# Minibinder mutants against a Polaribacter TonB C-terminal domain-containing protein

The target is a TonB C-terminal domain-containing protein from Polaribacter.

Target sequence: MKKLSIVLVISLMTVFSSFANNNDDKVKEEVNNKLRNKIENLLGDYQNILDNSEEKTSVKFLINRKGEIIVLSVNTNKQNIANYIKTKLNYKRTAIKNVKFLKAYTLPIKFVKE

Starting binder sequence: SDLSFEDLEKILKKPMARRIREAEEAGASEEELEALAERLQERAMEIIARYKQARDERERREQNQ

Here is the predicted structure of the unmutated complex.
Amino acid sequence: MKKLSIVLVISLMTVFSSFANNNDDKVKEEVNNKLRNKIENLLGDYQNILDNSEEKTSVKFLINRKGEIIVLSVNTNKQNIANYIKTKLNYKRTAIKNVKFLKAYTLPIKFVKE
Amino acid sequence: SDLSFEDLEKILKKPMARRIREAEEAGASEEELEALAERLQERAMEIIARYKQARDERERREQNQ
Repeated sequence: MKKLSIVLVISLMTVFSSFANNNDDKVKEEVNNKLRNKIENLLGDYQNILDNSEEKTSVKFLINRKGEIIVLSVNTNKQNIANYIKTKLNYKRTAIKNVKFLKAYTLPIKFVKE
Repeated sequence: SDLSFEDLEKILKKPMARRIREAEEAGASEEELEALAERLQERAMEIIARYKQARDERERREQNQ
């Protein structure tokens, strides 16, 4: 069995952000925390879109070379929630140091009704 | 008619795998293959981003008509 077949699978699976070594983990964790904070600020006051006591979803996105968020998908069957997330995030500049451009990120999102 | 991120991923995986295999058969080292896979992944993400941006641009124009 060729080792490359395993490497190809692992490389293609990085879109789902599965695992990395310790140095890569620390840099990715810092960037991910800054992205999470930025995205939370961008999402703002979401109370008007909630029907239920909470909504759980996730957003897949990348950062283009201009530093802008490009939403790739939102994991929900509720169009109003997906549209809210796209409207708040698409094309917003992140200005986050050390972000990797053209890398898919996945961020879980939990909206809680007050 | 609009392709999801997952649809685009599936479309791009096959040619990426072929190019990695061709480089392996041509004698590329494991380091060279990893670098190639990283470049191909970046190109795939750029293609997907351009597709999404073009779709958004088309939708915006249709709303203004």

All structures and binding effects described here come from computation, not from experiment.

## Met16→His + Gln53→Glu

For the binder mutant Met16→His + Gln53→Glu, binding probably improves over the starting design. Neither residue at position 16, in helix 1, touches the target steadily. In helix 2, Glu53 keeps the glutamine's packing against target Ile70 and Tyr91 and adds a hydrogen bond to Asn64, whose amide suits a carboxylate partner. The pose shifts, and binder Glu6 gains a hydrogen bond to target Ser73. Glu53 is the likelier contributor, though it is not tested alone. This mutant becomes the working design.

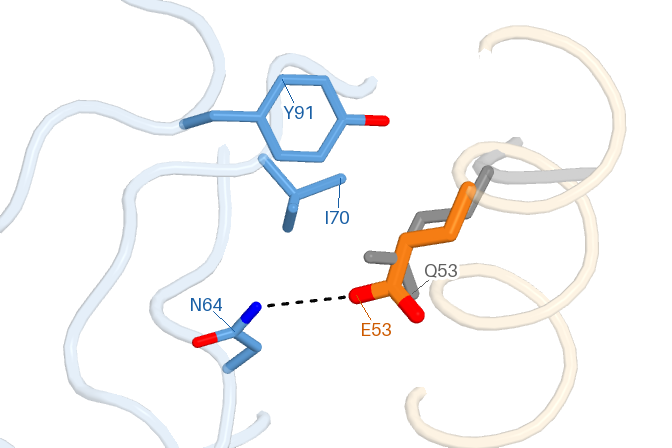
Gln53→Glu with target Asn64, Ile70 and Tyr91, showing the old side chain in gray, the new one in orange and target residues in blue. The close-ups each come from a single predicted structure, whose polar contacts are dashed; only those that persist from model to model count as bonds in the text.

## Glu9→Lys

The model estimates that Glu9→Lys diminishes binding. This helix 1 position has no stable contact before or after, although binder Glu6 loses its hydrogen bond to target Ser73. Added positive charge may be unwelcome near a lysine-rich target, but the contacts give no clear explanation. The change is dropped.

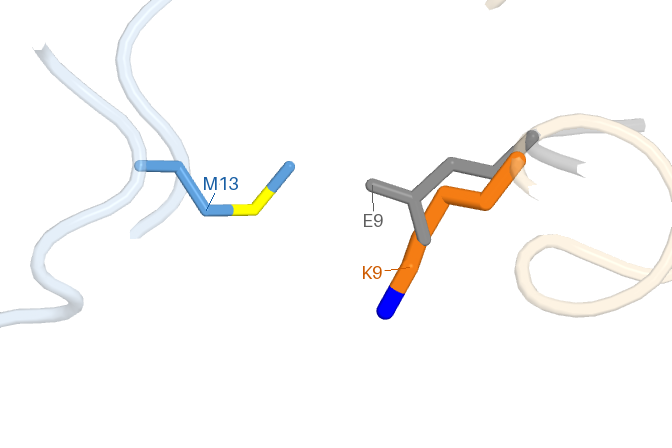
Glu9→Lys with target Met13.

## Glu6→Tyr + Glu42→Gly + Lys52→His + Asp56→Arg

This mutant will presumably bind far more weakly than the working design, and it yields no reliable pose. All four original residues make polar contacts with the target: Glu6 with Ser73, Glu42 with Arg65, Lys52 with the Leu72 backbone and Asp56 with Tyr91. Glycine cannot replace the salt bridge to Arg65, and arginine reverses the charge beside Tyr91. The individual effects cannot be separated, and none of the changes is kept.

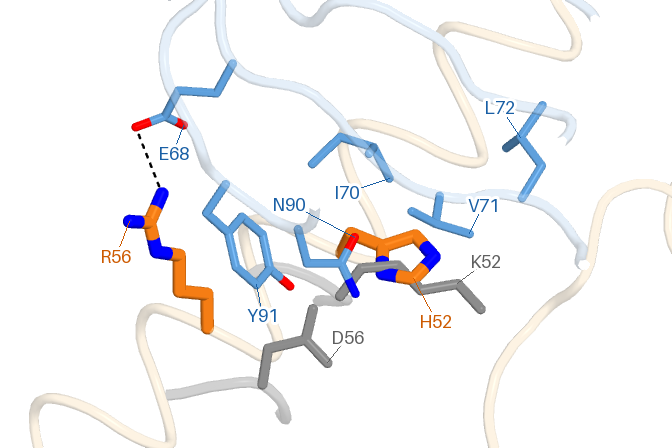
Lys52→His and Asp56→Arg with target Ile70, Leu72 and Tyr91.

## Lys52→Phe

Against the target, Lys52→Phe makes for a better predicted binder. Lys52, in helix 2, lies against target Leu72 and hydrogen-bonds to its backbone. Phenylalanine gives up that bond but rests on both Ile70 and Leu72, suggesting that covering this hydrophobic strand surface is worth more. Binder Glu6 also trades its bond to target Ser73 for a salt bridge with Lys60. Phe52 enters the working design.

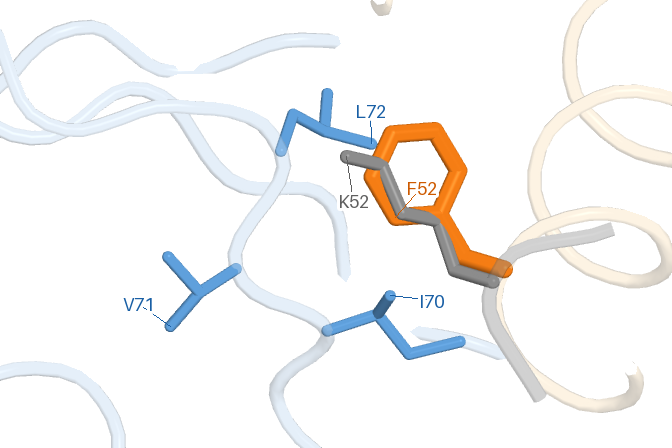
Lys52→Phe with target Ile70, Val71 and Leu72.

## Phe5→Leu + Glu38→Ile + Glu53→Trp + Asp56→Pro

The predicted effect of these changes is to weaken binding sharply, leaving no credible pose. Binder Glu38 has no steady contact, but Phe5 packs against target Lys60 and Leu72, and Glu53 and Asp56 hydrogen-bond to target Asn64 and Tyr91. Both carboxylates are removed, and proline may also distort helix 2. The mutant is discarded.

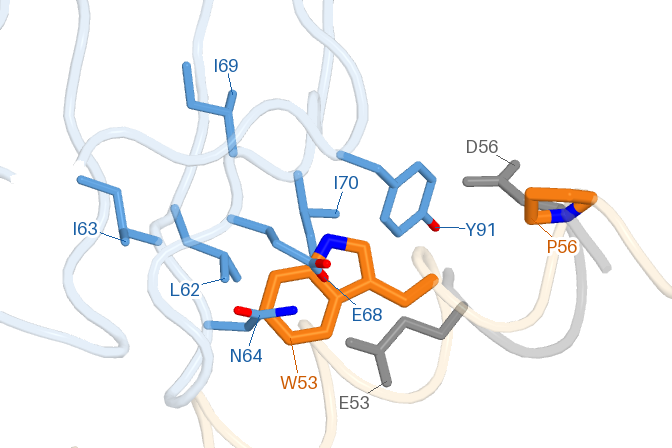
Glu53→Trp and Asp56→Pro, laid onto the earlier design's pose, with target Asn64, Ile70 and Tyr91.

## Phe5→Tyr

For the Phe5→Tyr mutant, binding probably persists about unchanged. Either ring, projecting from helix 1, lies against target Lys60 and Leu72, so the hydroxyl appears tolerated. Binder Glu6 loses its salt bridge with Lys60 at no evident cost. The working design keeps Phe5.

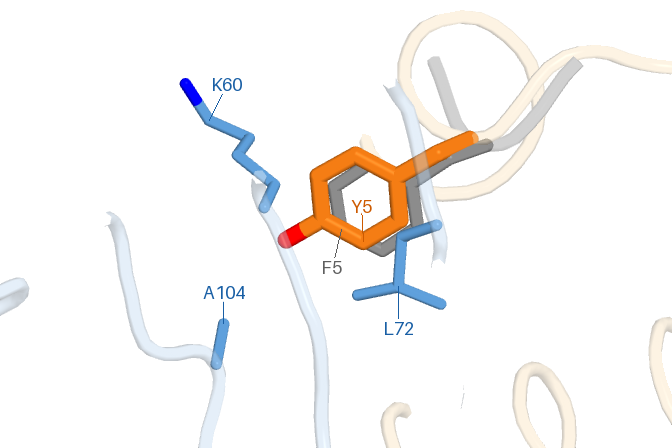
Phe5→Tyr with target Lys60, Leu72 and Ala104.

## Glu53→Asp

The model estimates that Glu53→Asp greatly diminishes binding, and it cannot place the mutant with confidence. Aspartate keeps the charge but is one methylene shorter. The inference is that binder position 53 needs the longer chain to reach target Asn64 while lying against Ile70 and Tyr91. Glu53 stays.

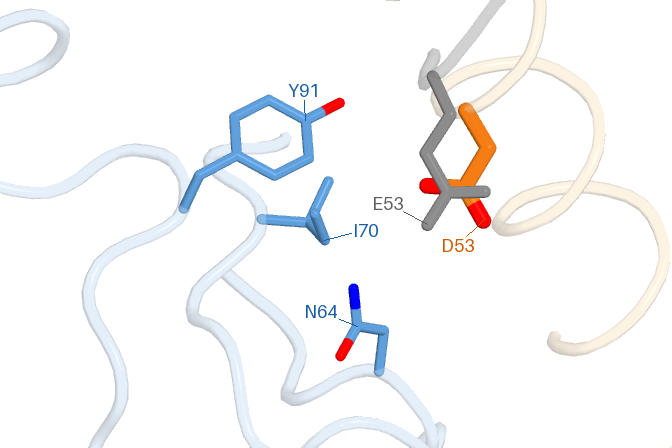
Glu53→Asp with target Asn64, Ile70 and Tyr91.

## Met45→Leu

The Met45→Leu mutant will presumably bind on par with the working design. From helix 2, Met45 contacts target Leu62, Leu102 and Ala104, and leucine keeps these while adding Lys103. The pose shifts, and binder Glu53 leaves target Ile70. Both side chains seem to suit this largely nonpolar patch, and the change is not adopted here.

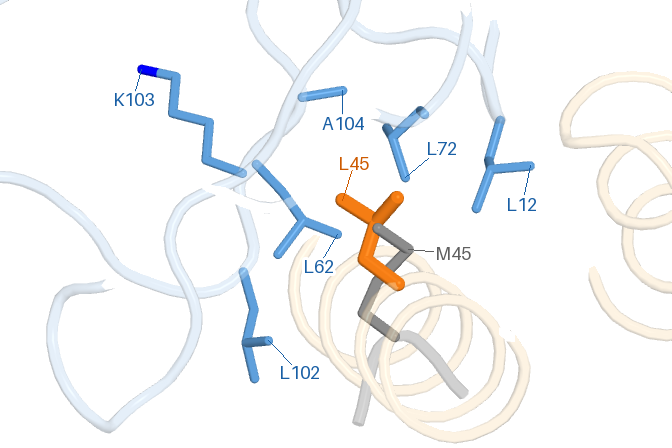
Met45→Leu with target Leu62, Leu102, Lys103 and Ala104.

## Phe52→Tyr + Glu53→Ser

Phe52→Tyr + Glu53→Ser makes for a much worse binder in the model. Tyr52 stays on target Leu72 but loses Ile70. Ser53 no longer bonds to target Asn64 and only grazes Ile70 and Tyr91, and binder Glu6 loses its salt bridge with target Lys60. The result fits a need for length at position 53, although the tyrosine may share the blame. Neither change is kept.

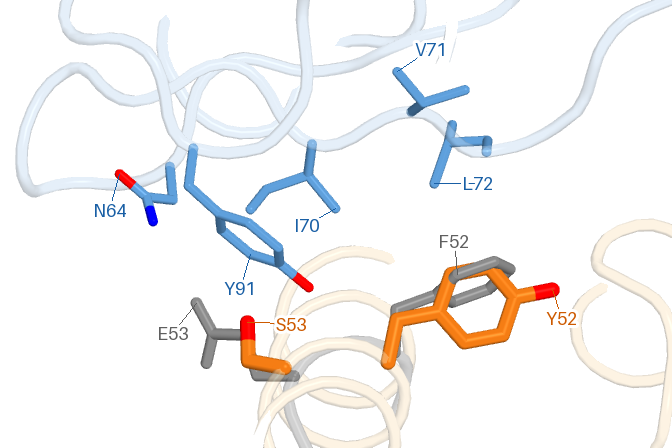
Phe52→Tyr and Glu53→Ser with target Asn64, Ile70, Leu72 and Tyr91.

## Glu6→Val + Glu46→Asp

The expected effect of Glu6→Val + Glu46→Asp is to leave binding roughly as it is. Val6 gives up the salt bridge with target Lys60 and finds no other partner, while Asp46 touches target Leu102 as glutamate does. The pose moves, and binder Glu53 loses contact with target Ile70. The Glu6 salt bridge again looks dispensable. The working design is unchanged.

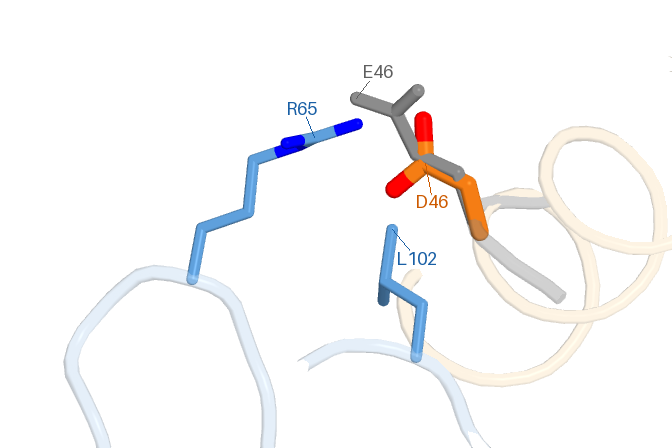
Glu46→Asp with target Arg65 and Leu102.

## Phe5→Trp + Glu42→Arg + Glu46→Asp + Ile48→Leu

For this mutant, binding probably deteriorates severely, and no dependable pose emerges. Arg42 puts a positive charge where binder Glu42 pairs with target Arg65, making repulsion a plausible cause. Trp5 may also be too bulky for target Lys60 and Leu72. Binder Ile48 only brushes Leu72, and Asp46 is tolerated in the preceding mutant, so those changes are less suspect. All are dropped.

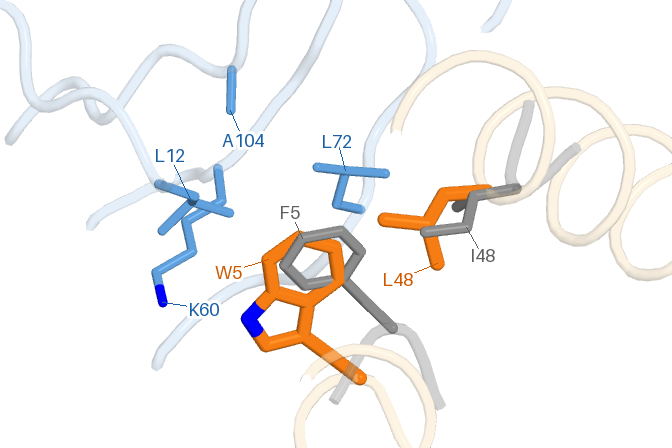
Phe5→Trp and Ile48→Leu with target Lys60, Leu72 and Ala104.

## Glu38→Leu + Glu46→Gln + Ala49→Gly + Glu53→Val

The model estimates that these helix 2 changes diminish binding drastically, with the pose left uncertain. Val53 cannot hydrogen-bond to target Asn64 through its side chain, and Gly49 removes the methyl group resting on target Leu62 and may loosen the helix. Any part played by binder position 46, on target Leu102, or by the non-contacting position 38 is unresolved. The mutant is set aside.

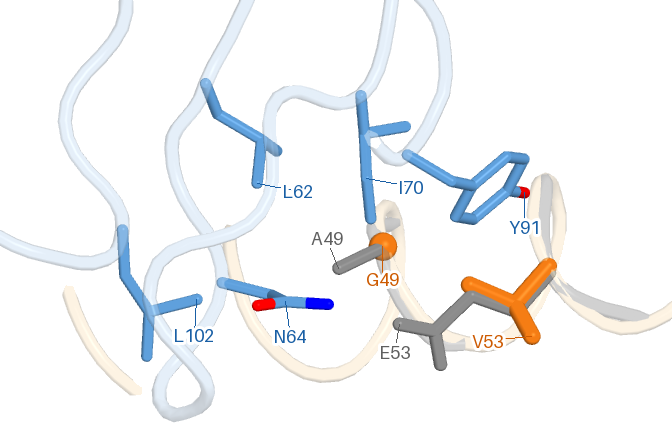
Glu53→Val and Ala49→Gly, laid onto the earlier design's pose, with target Leu62, Asn64, Ile70 and Tyr91.

## Phe5→Val + Ile48→Phe

The Phe5→Val + Ile48→Phe mutant will presumably bind far more weakly than the working design. Val5 keeps target Leu72 but loses Lys60. Phe48, despite its size, only skims target Leu62 and Leu72. The pose shifts, and binder Phe52 comes off target Ile70. A ring at position 48 apparently does not compensate for losing the one at position 5, and neither change is retained.

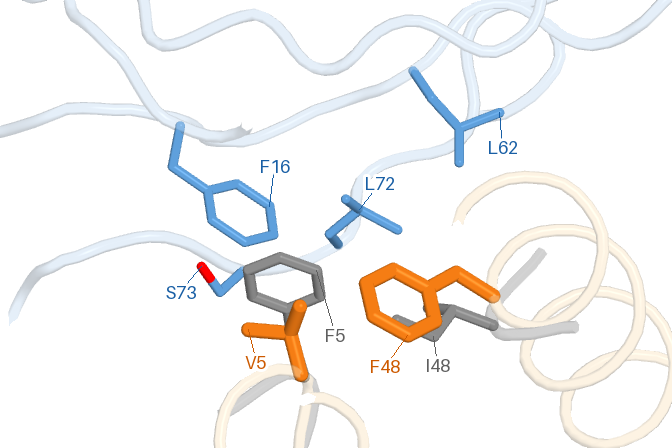
Phe5→Val and Ile48→Phe, with the old binder laid onto the new pose, beside target Phe16, Leu62 and Leu72.

## Phe5→Tyr + Ala49→Ser + Phe52→Val + Asp56→Ala

Together these changes make for a worse predicted binder. Each new residue keeps its predecessor's packing partners, but Ala56 cannot form the aspartate's hydrogen bond to target Tyr91. Binder Met45 leaves target Leu62, and Glu53 exchanges packing on Tyr91 for a backbone hydrogen bond to it. Binder Glu6 regains its bond to target Ser73. Tyr5 is neutral alone, so the cost may lie in the smaller Val52, the polar Ser49 against Leu62, or Ala56. The working design stands.

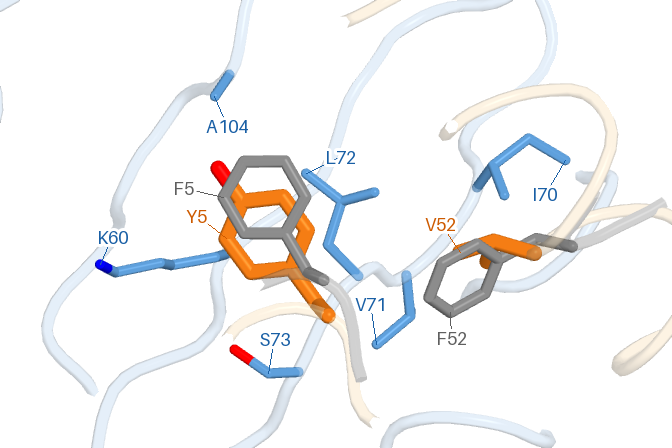
Phe5→Tyr and Phe52→Val with target Lys60, Ile70 and Leu72.

## Phe5→Leu + Met45→Ile + Ala49→Ser + Glu53→Phe

The computed effect of these changes is to weaken binding greatly, with no trustworthy pose. The binder loses the ring that lies on target Lys60 and Leu72 and the carboxylate that bonds to target Asn64. Both residues facing target Leu62 also change, to a β-branched Ile45 and a polar Ser49. No single cause can be assigned, and the mutant is discarded.

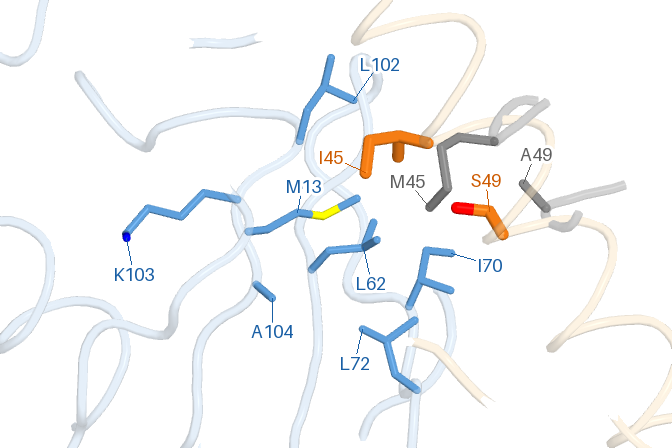
Met45→Ile and Ala49→Ser with target Leu62, Leu102 and Ala104.

## His16→Val + Ala37→Gln + Gln41→Glu + Met45→Leu

For this mutant, binding probably improves. Binder positions 37 and 41, previously without steady contacts, now engage a target loop: Gln37 hydrogen-bonds to Ser18 and the Phe16 backbone, and Glu41 packs against Phe16. Binder Leu45 adds target Met13 and Lys103 to the methionine's contacts, while binder Val16 remains out of steady contact. Binder Glu6 bonds to target Ser73, and Glu53 loses target Ile70. Since Leu45 alone is neutral, the new loop contacts are a plausible source of the gain. All four changes enter the working design.

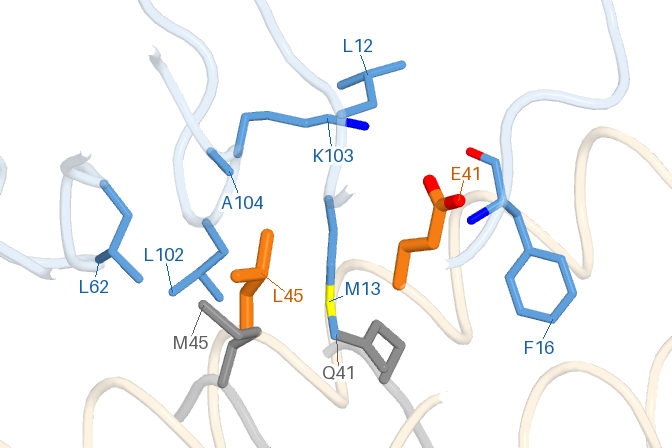
Met45→Leu and Gln41→Glu with target Met13, Phe16, Leu62 and Leu102.

## Phe5→Ile + Glu41→Met

The model estimates that Phe5→Ile + Glu41→Met diminishes binding. Ile5 keeps target Leu72 but contacts Phe16 in place of Lys60, and Met41 lies on target Phe19 instead of Phe16. Binder Leu45 loses target Leu62 and Ala104, and Glu6 loses Ser73. The new hydrophobic contacts seem not to repay the disrupted packing, and both changes are dropped.

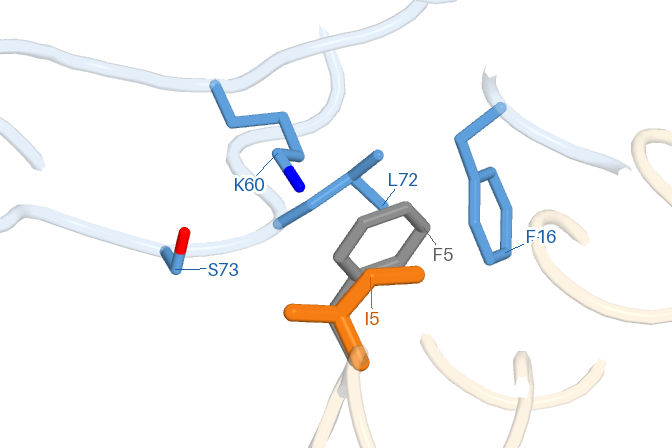
Phe5→Ile with target Phe16, Lys60, Leu72 and Ser73.

## Final design and target preferences

The best design overall has a confidently modelled interface and is predicted to bind far better than the start. Its net changes are Met16→Val + Ala37→Gln + Gln41→Glu + Met45→Leu + Lys52→Phe + Gln53→Glu.

Final binder sequence: SDLSFEDLEKILKKPVARRIREAEEAGASEEELEALQERLEERALEIIARYFEARDERERREQNQ

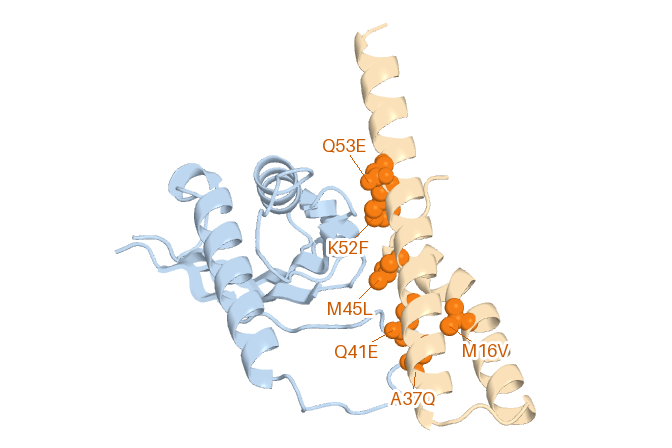
The final complex, with the target in pale blue, the binder in pale orange and side chains that differ from the start as orange spheres.

The predictions favor hydrophobic cover for the target's strands. This means phenylalanine or tyrosine at binder position 5 on Lys60 and Leu72, phenylalanine at 52 on Ile70 and Leu72, and leucine or methionine at 45 on Leu62 and Leu102. Binder Ala49 completes the packing on Leu62.

Around this core, the predictions favor acidic binder residues: Glu53 for target Asn64, Asp56 for Tyr91 and Glu42 for Arg65. The evidence is strongest for Glu53, where even aspartate is predicted to be very costly. Binder Gln37 and Glu41 appear to extend the interface usefully onto the target loop around Phe16, whereas positions 6 and 46 allow some variation.

The predictions argue against shortening binder residue 53 or placing lysine at position 9. Aliphatic residues or tryptophan at 5, hydrophobic residues at 53, and arginine at 42 or 56 also look best avoided, although each is tested only alongside other changes.